# Substitutions in an antibody against a DUF4437 protein

The target is a DUF4437 domain-containing protein from Eubacteriales.

Target sequence: MYEHKLVVDPETGMTIKQIRYPKGCMIPLHTHHCAHSIYVLKGTLVTSHGTFGPGEFVWHDEGVEMTHGASDEEDVDILFITNKALDMNYL

Starting Fv (each chain numbered sequentially; HC and LC mark antibody residues, and unmarked residues are the target's): VH: EVQLVESGGGLVQPGGSLRLSCAASGFTVRNYFVHWVRQAPGKGLEWVAYIYTKYGFIYYADSVKGRFTISADTSKNTAYLQMNSLRAEDTAVYYCARGSDRPSFITGSRLYMAYWGQGTLVTVSS VL: DIQMTQSPSSLSASVGDRVTITCRASQSVSYSLAWYQQKPGKAPKLLIYSTSTLESGVPSRFSGSRSGTDFTLTISSLQPEDFATYYCQQYNYFPLTFGQGTKVEIK

Structure prediction before any mutation:
């Protein structure tokens, strides 16, 4: 996967990233200690909570268990936005 | 037309095993979230498990984890629930259901169940 | 596990009445809340998803709303075919959980 940080607020840890998952890339089951949102720019975001296409907005509360990534058919591009500092808690 | 037909229910003794089938038509099982939901007689609905075969996603309710196994056979377009070590409290009508992928503004999940089968009764009794 | 508590457990109403059913989540489930209708001997039928979005073919007399962890299903003018049991379901957290149901009966 590839990522490009667009905004990091040093006071809150709020982060905006553009992320590309190559086709077939899947992040293992995890949680975050932040709420976060995803806006799908291109392709299909595949998750344990459903699949999402371009222009769809996805919100997850802190602690929601999820795996996500790209379909087998194409890369997915997303904007990833947190309410505070990002972490990864693999399960 | 989307259709799900459950089969394989029946009477079984505690500790026994049973395999339920969910034959699907009008969609490809591999490409959708398929759920099992049960309802004890006179009681409410309880989610049991789902499978998303294309990407290997499987989740179970804690009450059945370790005893039940959800699977699918894509060549038969059929999902299965293998139930082992059955208990009296597993007595229920078992429904299979398909998730939705309809576009909308989303809050983070699409794990509601848009299509349901007619159910199959499992009775666990001595 | 997220507990979904419905109220009332049952109610009696007449055709034409406005009916309100409440579902309270034990913690925030965001907008990931669905409502189902079930008639005796039948499978549940999806009415509403994402709190307030009507499933295709569902009459506009059904509506859904949220205030914090409280969700409401409203039937603006009850029809004979609406006598059934109604369930809420959260799908924000695993395991997916349903409310215990609300039976709507003829008065």
């Amino acid at each position: 996967m590839y990522e490009h940080k667009l905004v990091v607020d040093p006071e809150t840890g709020m982060t905006i990233k553009q992320i590309r998952y190559p086709k077939g890339c899947m992040i293992p089951l995890h949680t975050h200690h932040c709420a976060h949102s995803i806006y799908v720019l291109k392709g299909t975001l595949v998750t344990s909570h459903g699949t999402f296409g371009p222009g769809e907005f996805v919100w997850h509360d802190e602690g929601v268990e999820m795996t996500h990534g790209a379909s087998d058919e194409e890369d997915v591009d997303i904007l990833f936005i947190t309410n505070k500092a990002l972490d990864m808690n693999y399960l | 037309e989307v259709q799900l037909v459950e089969s394989g229910g029946g009477l079984v003794q505690p500790g026994g095993s049973l395999r339920l089938s969910c034959a699907a038509s009008g969609f490809t099982v591999r490409n959708y979230f398929v759920h099992w939901v049960r309802q004890a007689p006179g009681k409410g609905l309880e989610w049991v498990a789902y499978i998303y075969t294309k990407y290997g996603f499987i989740y179970y309710a804690d009450s059945v984890k370790g005893r039940f196994t959800i699977s699918a056979d894509t060549s038969k377009n059929t999902a299965y629930l293998q139930m082992n070590s059955l208990r009296a409290e597993d007595t229920a009508v078992y429904y299979c259901a398909r998730g939705s992928d309809r576009p909308s503004f989303i809050t983070g999940s699409r794990l509601y169940m848009a299509y349901w089968g007619q159910g199959t009764l499992v009775t666990v009794s001595s | 596990d997220i507990q979904m508590t419905q109220s009332p457990s049952s109610l009696s109403a007449s055709v034409g009445d406005r009916v309100t059913i409440t579902c309270r989540a034990s913690q925030s489930v965001s907008y990931s809340l669905a409502w189902y209708q079930q008639k005796p001997g039948k499978a549940p039928k999806l009415l509403i998803y994402s709190t307030s979005t009507l499933e295709s073919g569902v009459p506009s007399r059904f509506s859904g709303s949220r205030s914090g962890t409280d969700f409401t299903l409203t039937i603006s003018s009850l029809q004979p075919e609406d006598f059934a049991t109604y369930y809420c379901q959260q799908y924000n957290y695993f395991p997916l959980t349903f409310g215990q149901g609300t039976k709507v009966e003829i008065k």

All structures and outcomes here come from computer prediction, not laboratory measurement.

## Candidate 1: HC G108L, HC S109G, LC Y93D

Q: HC Gly108 grazes the target around Trp59, HC Ser109 rests on His49, and LC Tyr93 on Val64. What happens when all three change?

A: Predicted affinity falls sharply, and the starting design remains the template. No reliable pose emerges to show which substitution is responsible.

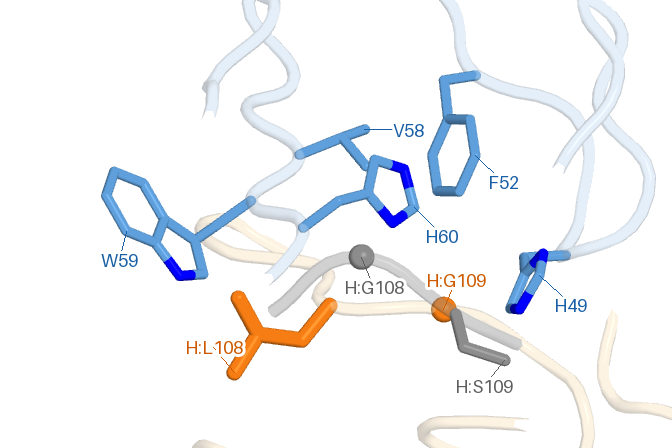
HC G108L and S109G (old side chains gray, new orange) near target His49, Phe52 and Trp59 (blue). Dashes in these pictures mark polar contacts in a single prediction; the text counts only contacts that most of the models share.

## Candidate 2: HC S104R, HC T107D, HC G108D

Q: HC Ser104's backbone hydrogen-bonds to Glu56, while HC Thr107 and HC Gly108 brush Trp59 and His60. How do charges fare here?

A: Predicted affinity falls. The pose is uncertain, but burying aspartates against a largely hydrophobic strand may be costly.

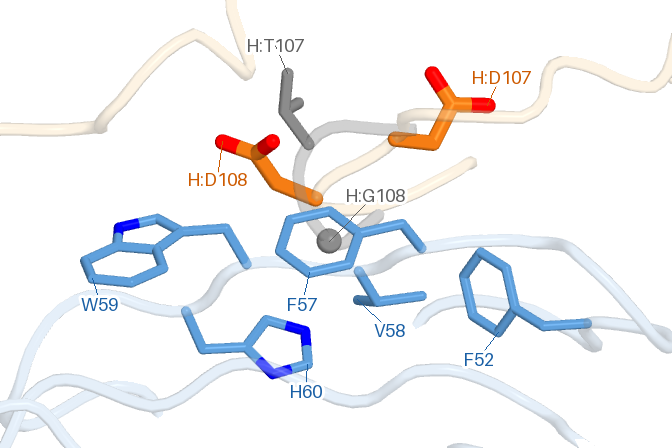
HC G108D and T107D beside target Phe57, Val58 and Trp59.

## Candidate 3: HC T107F, LC V29Y, LC S30L

Q: HC Thr107 skims Trp59 and His60, LC Val29 skims Asp61, and LC Ser30 lies near Trp59 and Asp61. What do larger side chains do?

A: Predicted affinity rises, and this becomes the template. HC Phe107 packs against Phe52 and Glu56 and pairs its backbone with target Phe57 and Trp59. LC Leu30 and LC Tyr31 reach Trp59, while LC Tyr29 stays peripheral. Pairing along the target's strand plausibly helps, though no substitution is isolated.

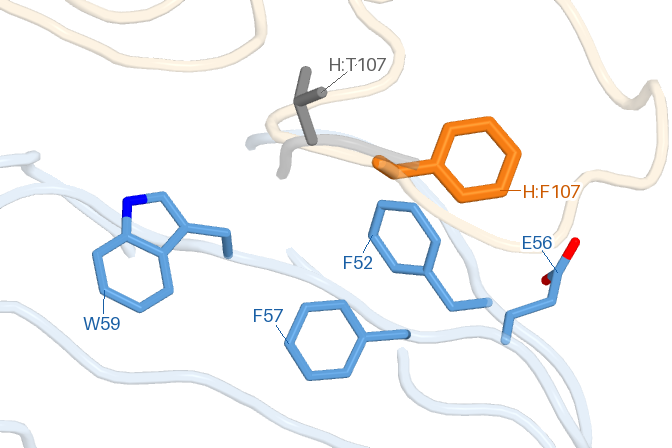
HC T107F with target Phe52, Glu56, Phe57 and Trp59.

## Candidate 4: HC F57N, HC S104N, HC G108I

Q: HC Phe57 covers Met26, Val46, Thr47, Ser48 and Thr67. The backbones of HC Ser104 and HC Gly108 bond to Glu56 and His60, respectively. What follows these replacements?

A: Predicted affinity falls steeply, leaving no dependable pose. Small, polar asparagine probably cannot match the ring's broad packing.

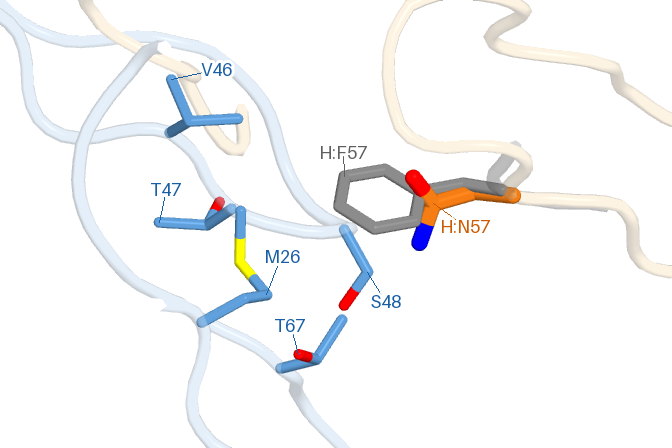
HC F57N, overlaid on the template's pose, near target Met26, Val46 and Thr67.

## Candidate 5: HC F57Y, HC F107Y, LC N92L

Q: HC Phe57 lies on the Val46 patch, HC Phe107 on Phe52 and Glu56, and LC Asn92 hydrogen-bonds to Asp61. What if both rings gain hydroxyls and the asparagine becomes leucine?

A: There is a large fall in predicted affinity, with placement unresolved. Leucine's side chain cannot hydrogen-bond, and the hydroxyls may be awkward to bury.

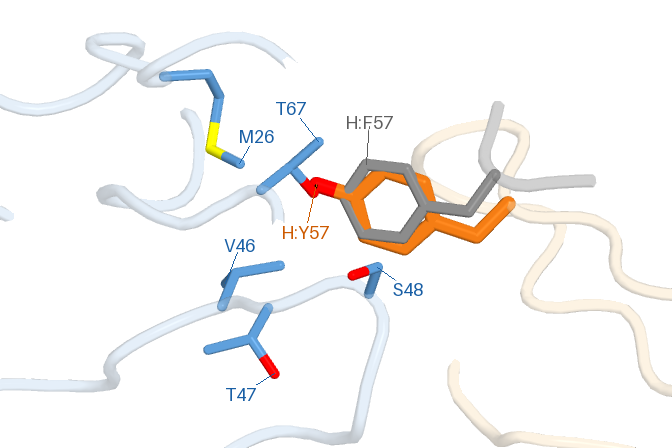
HC F57Y beside target Met26, Val46 and Ser48.

## Candidate 6: HC F57H, HC I106V, LC Y31I

Q: HC Phe57 covers the Val46 patch, HC Ile106 touches target Phe57, and LC Tyr31 meets Trp59. How do smaller residues compare?

A: Predicted affinity falls far, and the complex has no clear arrangement. Reduced hydrophobic coverage is a possible cause.

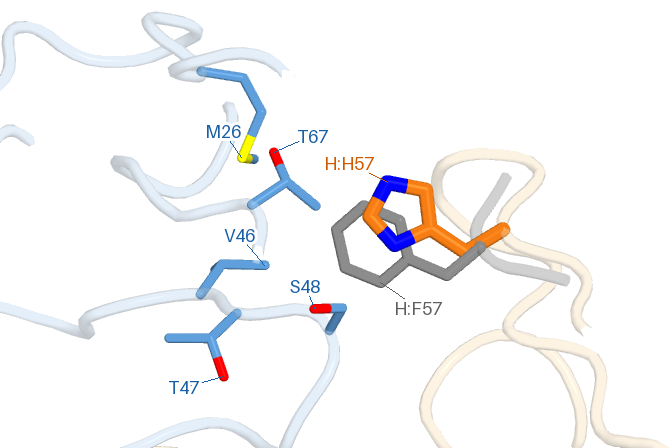
HC F57H, placed on the template's pose, with target Met26, Val46 and Thr47.

## Candidate 7: HC R102E, HC I106M, HC L111Y

Q: HC Arg102 grazes Glu56, HC Ile106 meets target Phe57, and HC Leu111 meets His49. What comes of reversing a charge and reshaping the packing?

A: Predicted affinity falls heavily. Without a trustworthy pose, repulsion from Glu56 and crowding at His49 remain guesses.

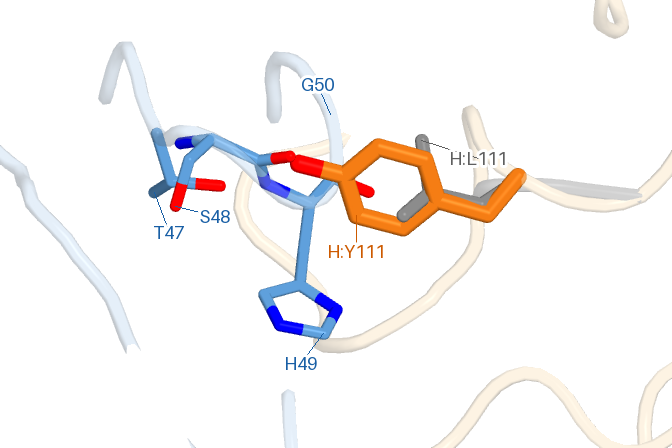
HC L111Y, overlaid on the template's pose, near target Ser48 and His49.

## Candidate 8: HC F107S, HC G108F, LC L30S

Q: HC Phe107 packs against Phe52 and Glu56, HC Gly108's backbone bonds to His60, and LC Leu30 touches Trp59. What if the ring moves one position along and LC Ser30 returns?

A: Predicted affinity rises, making this the new template. HC Ser107 keeps the backbone pairing, touches Phe52 and Val58, and hydrogen-bonds to Glu56. HC Phe108 takes over Trp59 from the light chain, while LC Ser30 bonds to Asp61. The combination seems to match aromatic with aromatic and hydroxyls with acids. Evidently HC position 108 can accept bulk in this setting.

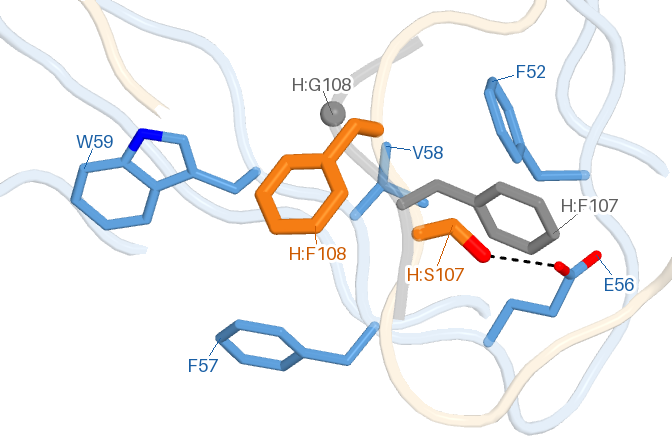
HC F107S and G108F with target Phe52, Glu56, Val58 and Trp59.

## Candidate 9: HC Y59I, HC S104Y, HC F105L

Q: HC Tyr59 touches Leu29, while HC Ser104 and HC Phe105 bond through their backbones to target Glu56 and Phe57. Do their side chains matter?

A: Together they appear to, since predicted affinity falls. The backbone bonds survive, but HC Ile59 loses Leu29, perhaps for lack of reach.

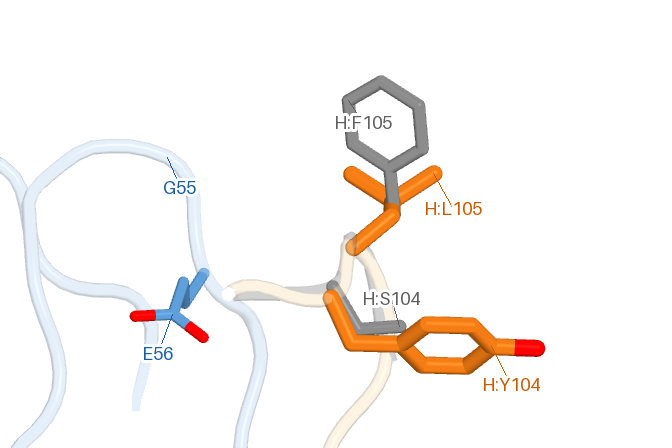
HC F105L and S104Y near target Gly55 and Glu56.

## Candidate 10: HC Y55F, HC F57V, LC Y93V

Q: HC Tyr55 touches Val46 and Ser71, and HC Phe57 shares Val46. LC Tyr93 meets Val64 and bonds to Glu62's backbone. What does trimming them do?

A: Predicted affinity falls sharply. HC Phe55 adds Met26 and Ala70, but HC Val57 retains only Ser48 and LC Val93 disengages. The lost rings probably outweigh the added packing.

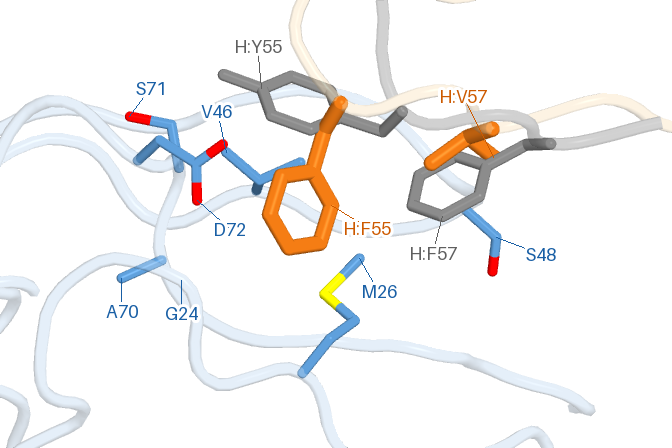
HC Y55F and F57V with target Met26, Val46, Ser48 and Ser71.

## Candidate 11: HC Y52M, LC Y29V, LC F94L

Q: HC Tyr52 rests on Thr51, LC Tyr29 grazes Asp61, and LC Phe94 meets His49. How do nonaromatic replacements fare?

A: A steep fall in predicted affinity follows. LC Leu94 keeps His49, but HC Met52 loses Thr51, and hydrogen bonds from LC Ser30 to Asp61 and LC Tyr93 to Glu62 are lost. The rings may help position their neighbours.

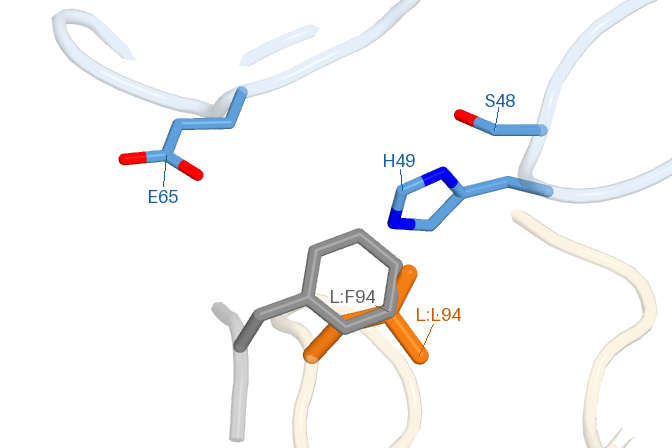
LC F94L beside target Ser48, His49 and Glu65.

## Candidate 12: HC P103Y, HC S109T, LC N92Y

Q: HC Pro103 brushes Glu56, while HC Ser109 hydrogen-bonds to His49 and LC Asn92 to Asp61. What does extra bulk bring?

A: Predicted affinity falls greatly, and no convincing pose appears. Disturbed hydrogen bonds or a loop loosened by losing proline could contribute.

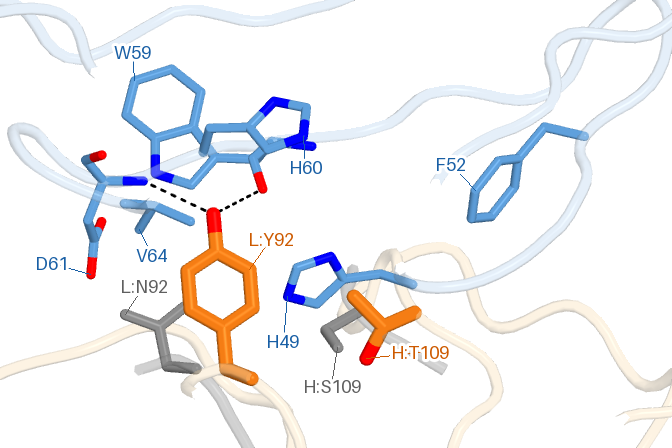
LC N92Y and HC S109T near target His49 and Asp61.

## Candidate 13: HC Y55L, HC L111H, LC S30N

Q: HC Tyr55 touches Val46 and Ser71, HC Leu111 meets His49, and LC Ser30 bonds to Asp61. Which way does the prediction move?

A: Predicted affinity falls. HC Leu55 adds Met26 and HC His111 bonds to Ser48's backbone, but LC Asn30 lacks serine's side-chain bond to Asp61. These mixed changes do not clearly explain the result.

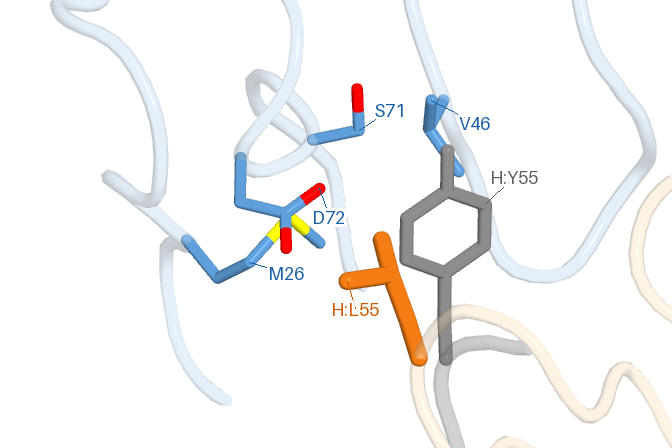
HC Y55L with target Met26, Val46 and Ser71.

## Candidate 14: HC F33T, HC F57I, HC S104H

Q: HC Phe33 lies on Ser48 and Gly50, HC Phe57 spans the Val46 patch, and HC Ser104's backbone bonds to Glu56. Can branched side chains replace the rings?

A: Predicted affinity falls. HC His104 preserves the backbone bond, but HC Thr33 loses steady contact and HC Ile57 reaches only Ser48, suggesting that this surface favors broad rings.

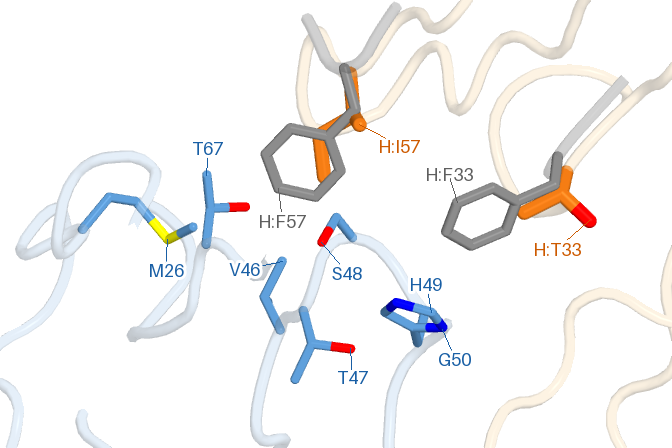
HC F57I and F33T near target Val46, Ser48 and Gly50.

## Candidate 15: HC F57S, HC R110E, HC L111Q

Q: HC Arg110 forms a salt bridge with Glu56, leans on Phe52, and bonds to the backbones of His49 and Thr51. HC Phe57 covers the Val46 patch, and HC Leu111 meets His49. How do an acid and two polar residues fare?

A: Predicted affinity falls drastically, with no settled pose. Glutamate likely repels Glu56, compounding the loss of hydrophobic packing.

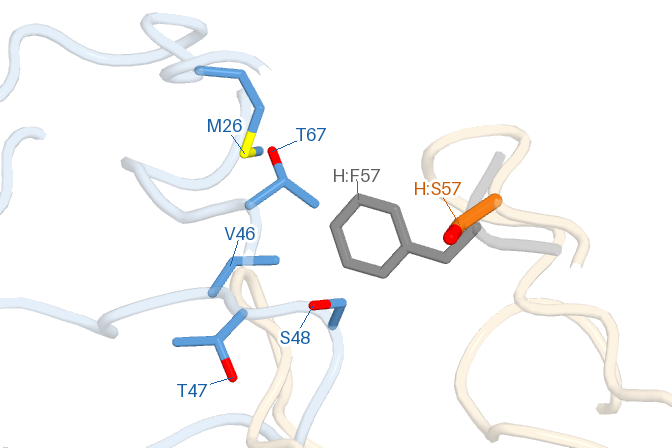
HC F57S, placed on the template's pose, beside target Met26, Val46 and Thr67.

## Candidate 16: HC L111K, LC Y29K, LC Y91Q

Q: HC Leu111 presses on His49, which LC Tyr91 only grazes, and LC Tyr29 lies near Asp61. What do lysines and a glutamine do?

A: Predicted affinity falls a long way. HC Lys111 bonds to His49, but LC Lys29 forms no salt bridge and LC Gln91 has no lasting contact. Elsewhere, HC Phe105 and HC Ser107 lose bonds to target Phe57 and Glu56, suggesting a shifted loop.

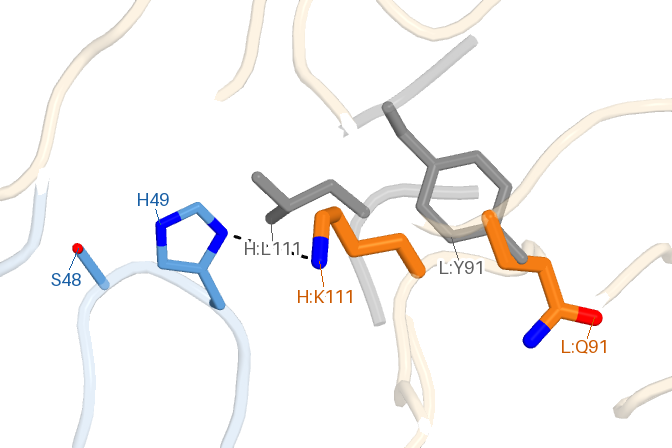
HC L111K and LC Y91Q near target Ser48 and His49.

## Candidate 17: HC L111I, LC Y29F, LC N92Q

Q: HC Leu111 touches His49, LC Tyr29 skims Asp61, and LC Asn92 bonds to that aspartate. Do conservative substitutions register?

A: They do: predicted affinity falls. Those contacts persist and LC Gln92 adds Val64, while HC Ser107 loses Val58. The contacts offer no firm explanation.

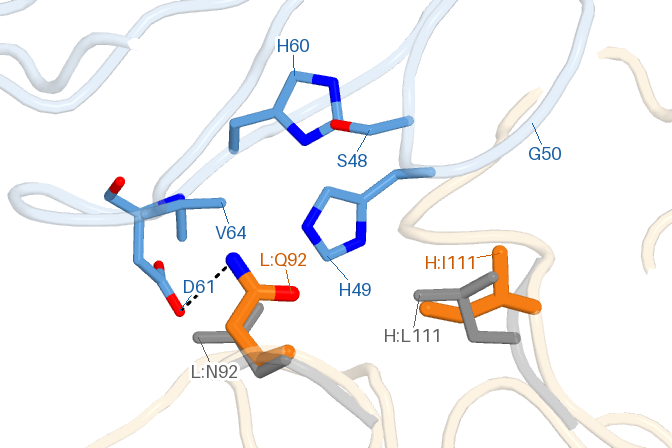
LC N92Q and HC L111I with target His49, Asp61 and Val64.

## Candidate 18: HC Y50I, LC Y29F, LC S30D

Q: HC Tyr50 hydrogen-bonds to Ser48's backbone, and LC Ser30 to Asp61, which LC Tyr29 brushes. What happens without their hydroxyls?

A: Predicted affinity falls sharply, and the pose is indeterminate. Isoleucine cannot supply tyrosine's bond, and LC Asp30 probably repels Asp61.

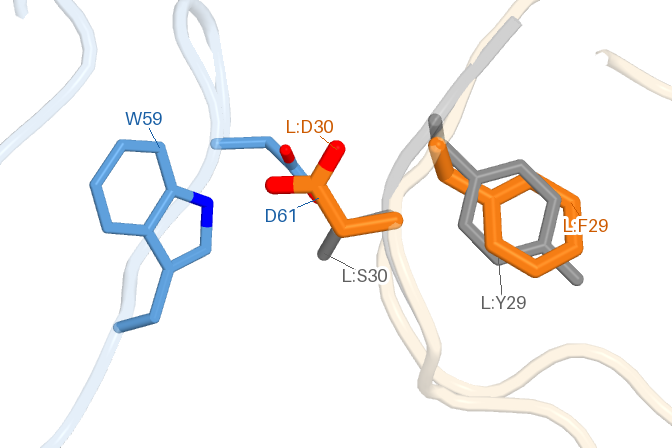
LC S30D and Y29F, overlaid on the template's pose, near target Trp59 and Asp61.

## What this target wants

Candidate 8 is the best design, with predicted affinity far above the start and a confidently modelled interface. Its net substitutions are HC T107S, HC G108F and LC V29Y.

Final sequence: VH: EVQLVESGGGLVQPGGSLRLSCAASGFTVRNYFVHWVRQAPGKGLEWVAYIYTKYGFIYYADSVKGRFTISADTSKNTAYLQMNSLRAEDTAVYYCARGSDRPSFISFSRLYMAYWGQGTLVTVSS VL: DIQMTQSPSSLSASVGDRVTITCRASQSYSYSLAWYQQKPGKAPKLLIYSTSTLESGVPSRFSGSRSGTDFTLTISSLQPEDFATYYCQQYNYFPLTFGQGTKVEIK

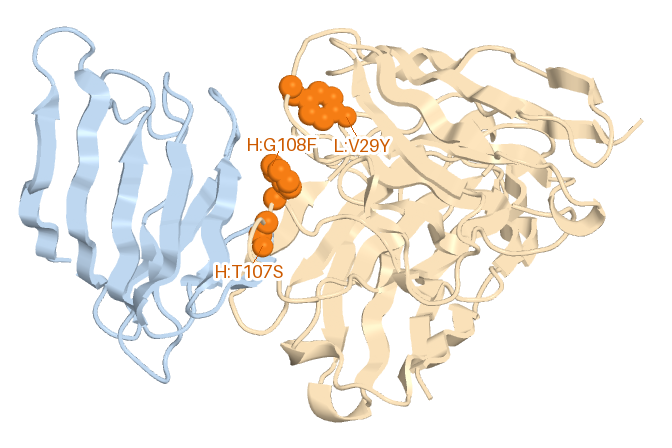
The final complex, with the target pale blue, the binder pale orange and side chains that differ from the start as orange spheres.

Because substitutions come in groups, preferences at single positions are inferences. The predictions favor a heavy-chain loop that pairs its backbone with target Phe57 and Trp59, offering a small hydroxyl to Glu56 at HC 107 and an aromatic ring to Trp59 at HC 108.

They also favor keeping phenylalanine at HC 57, over the Val46 patch, along with rings at HC 33, 52 and 59 and LC 93 and 94. His49 appears well served by HC Ser109 and HC Leu111, and Ser48 by HC Tyr50. The target's acids suit hydrogen-bond donors: positively charged HC Arg110 for Glu56, and compact LC Ser30 and LC Asn92 for Asp61.

The predictions argue against placing acids near Glu56 or Asp61, shrinking the rings around Val46 and Ser48, and assuming that an added contact means a better design.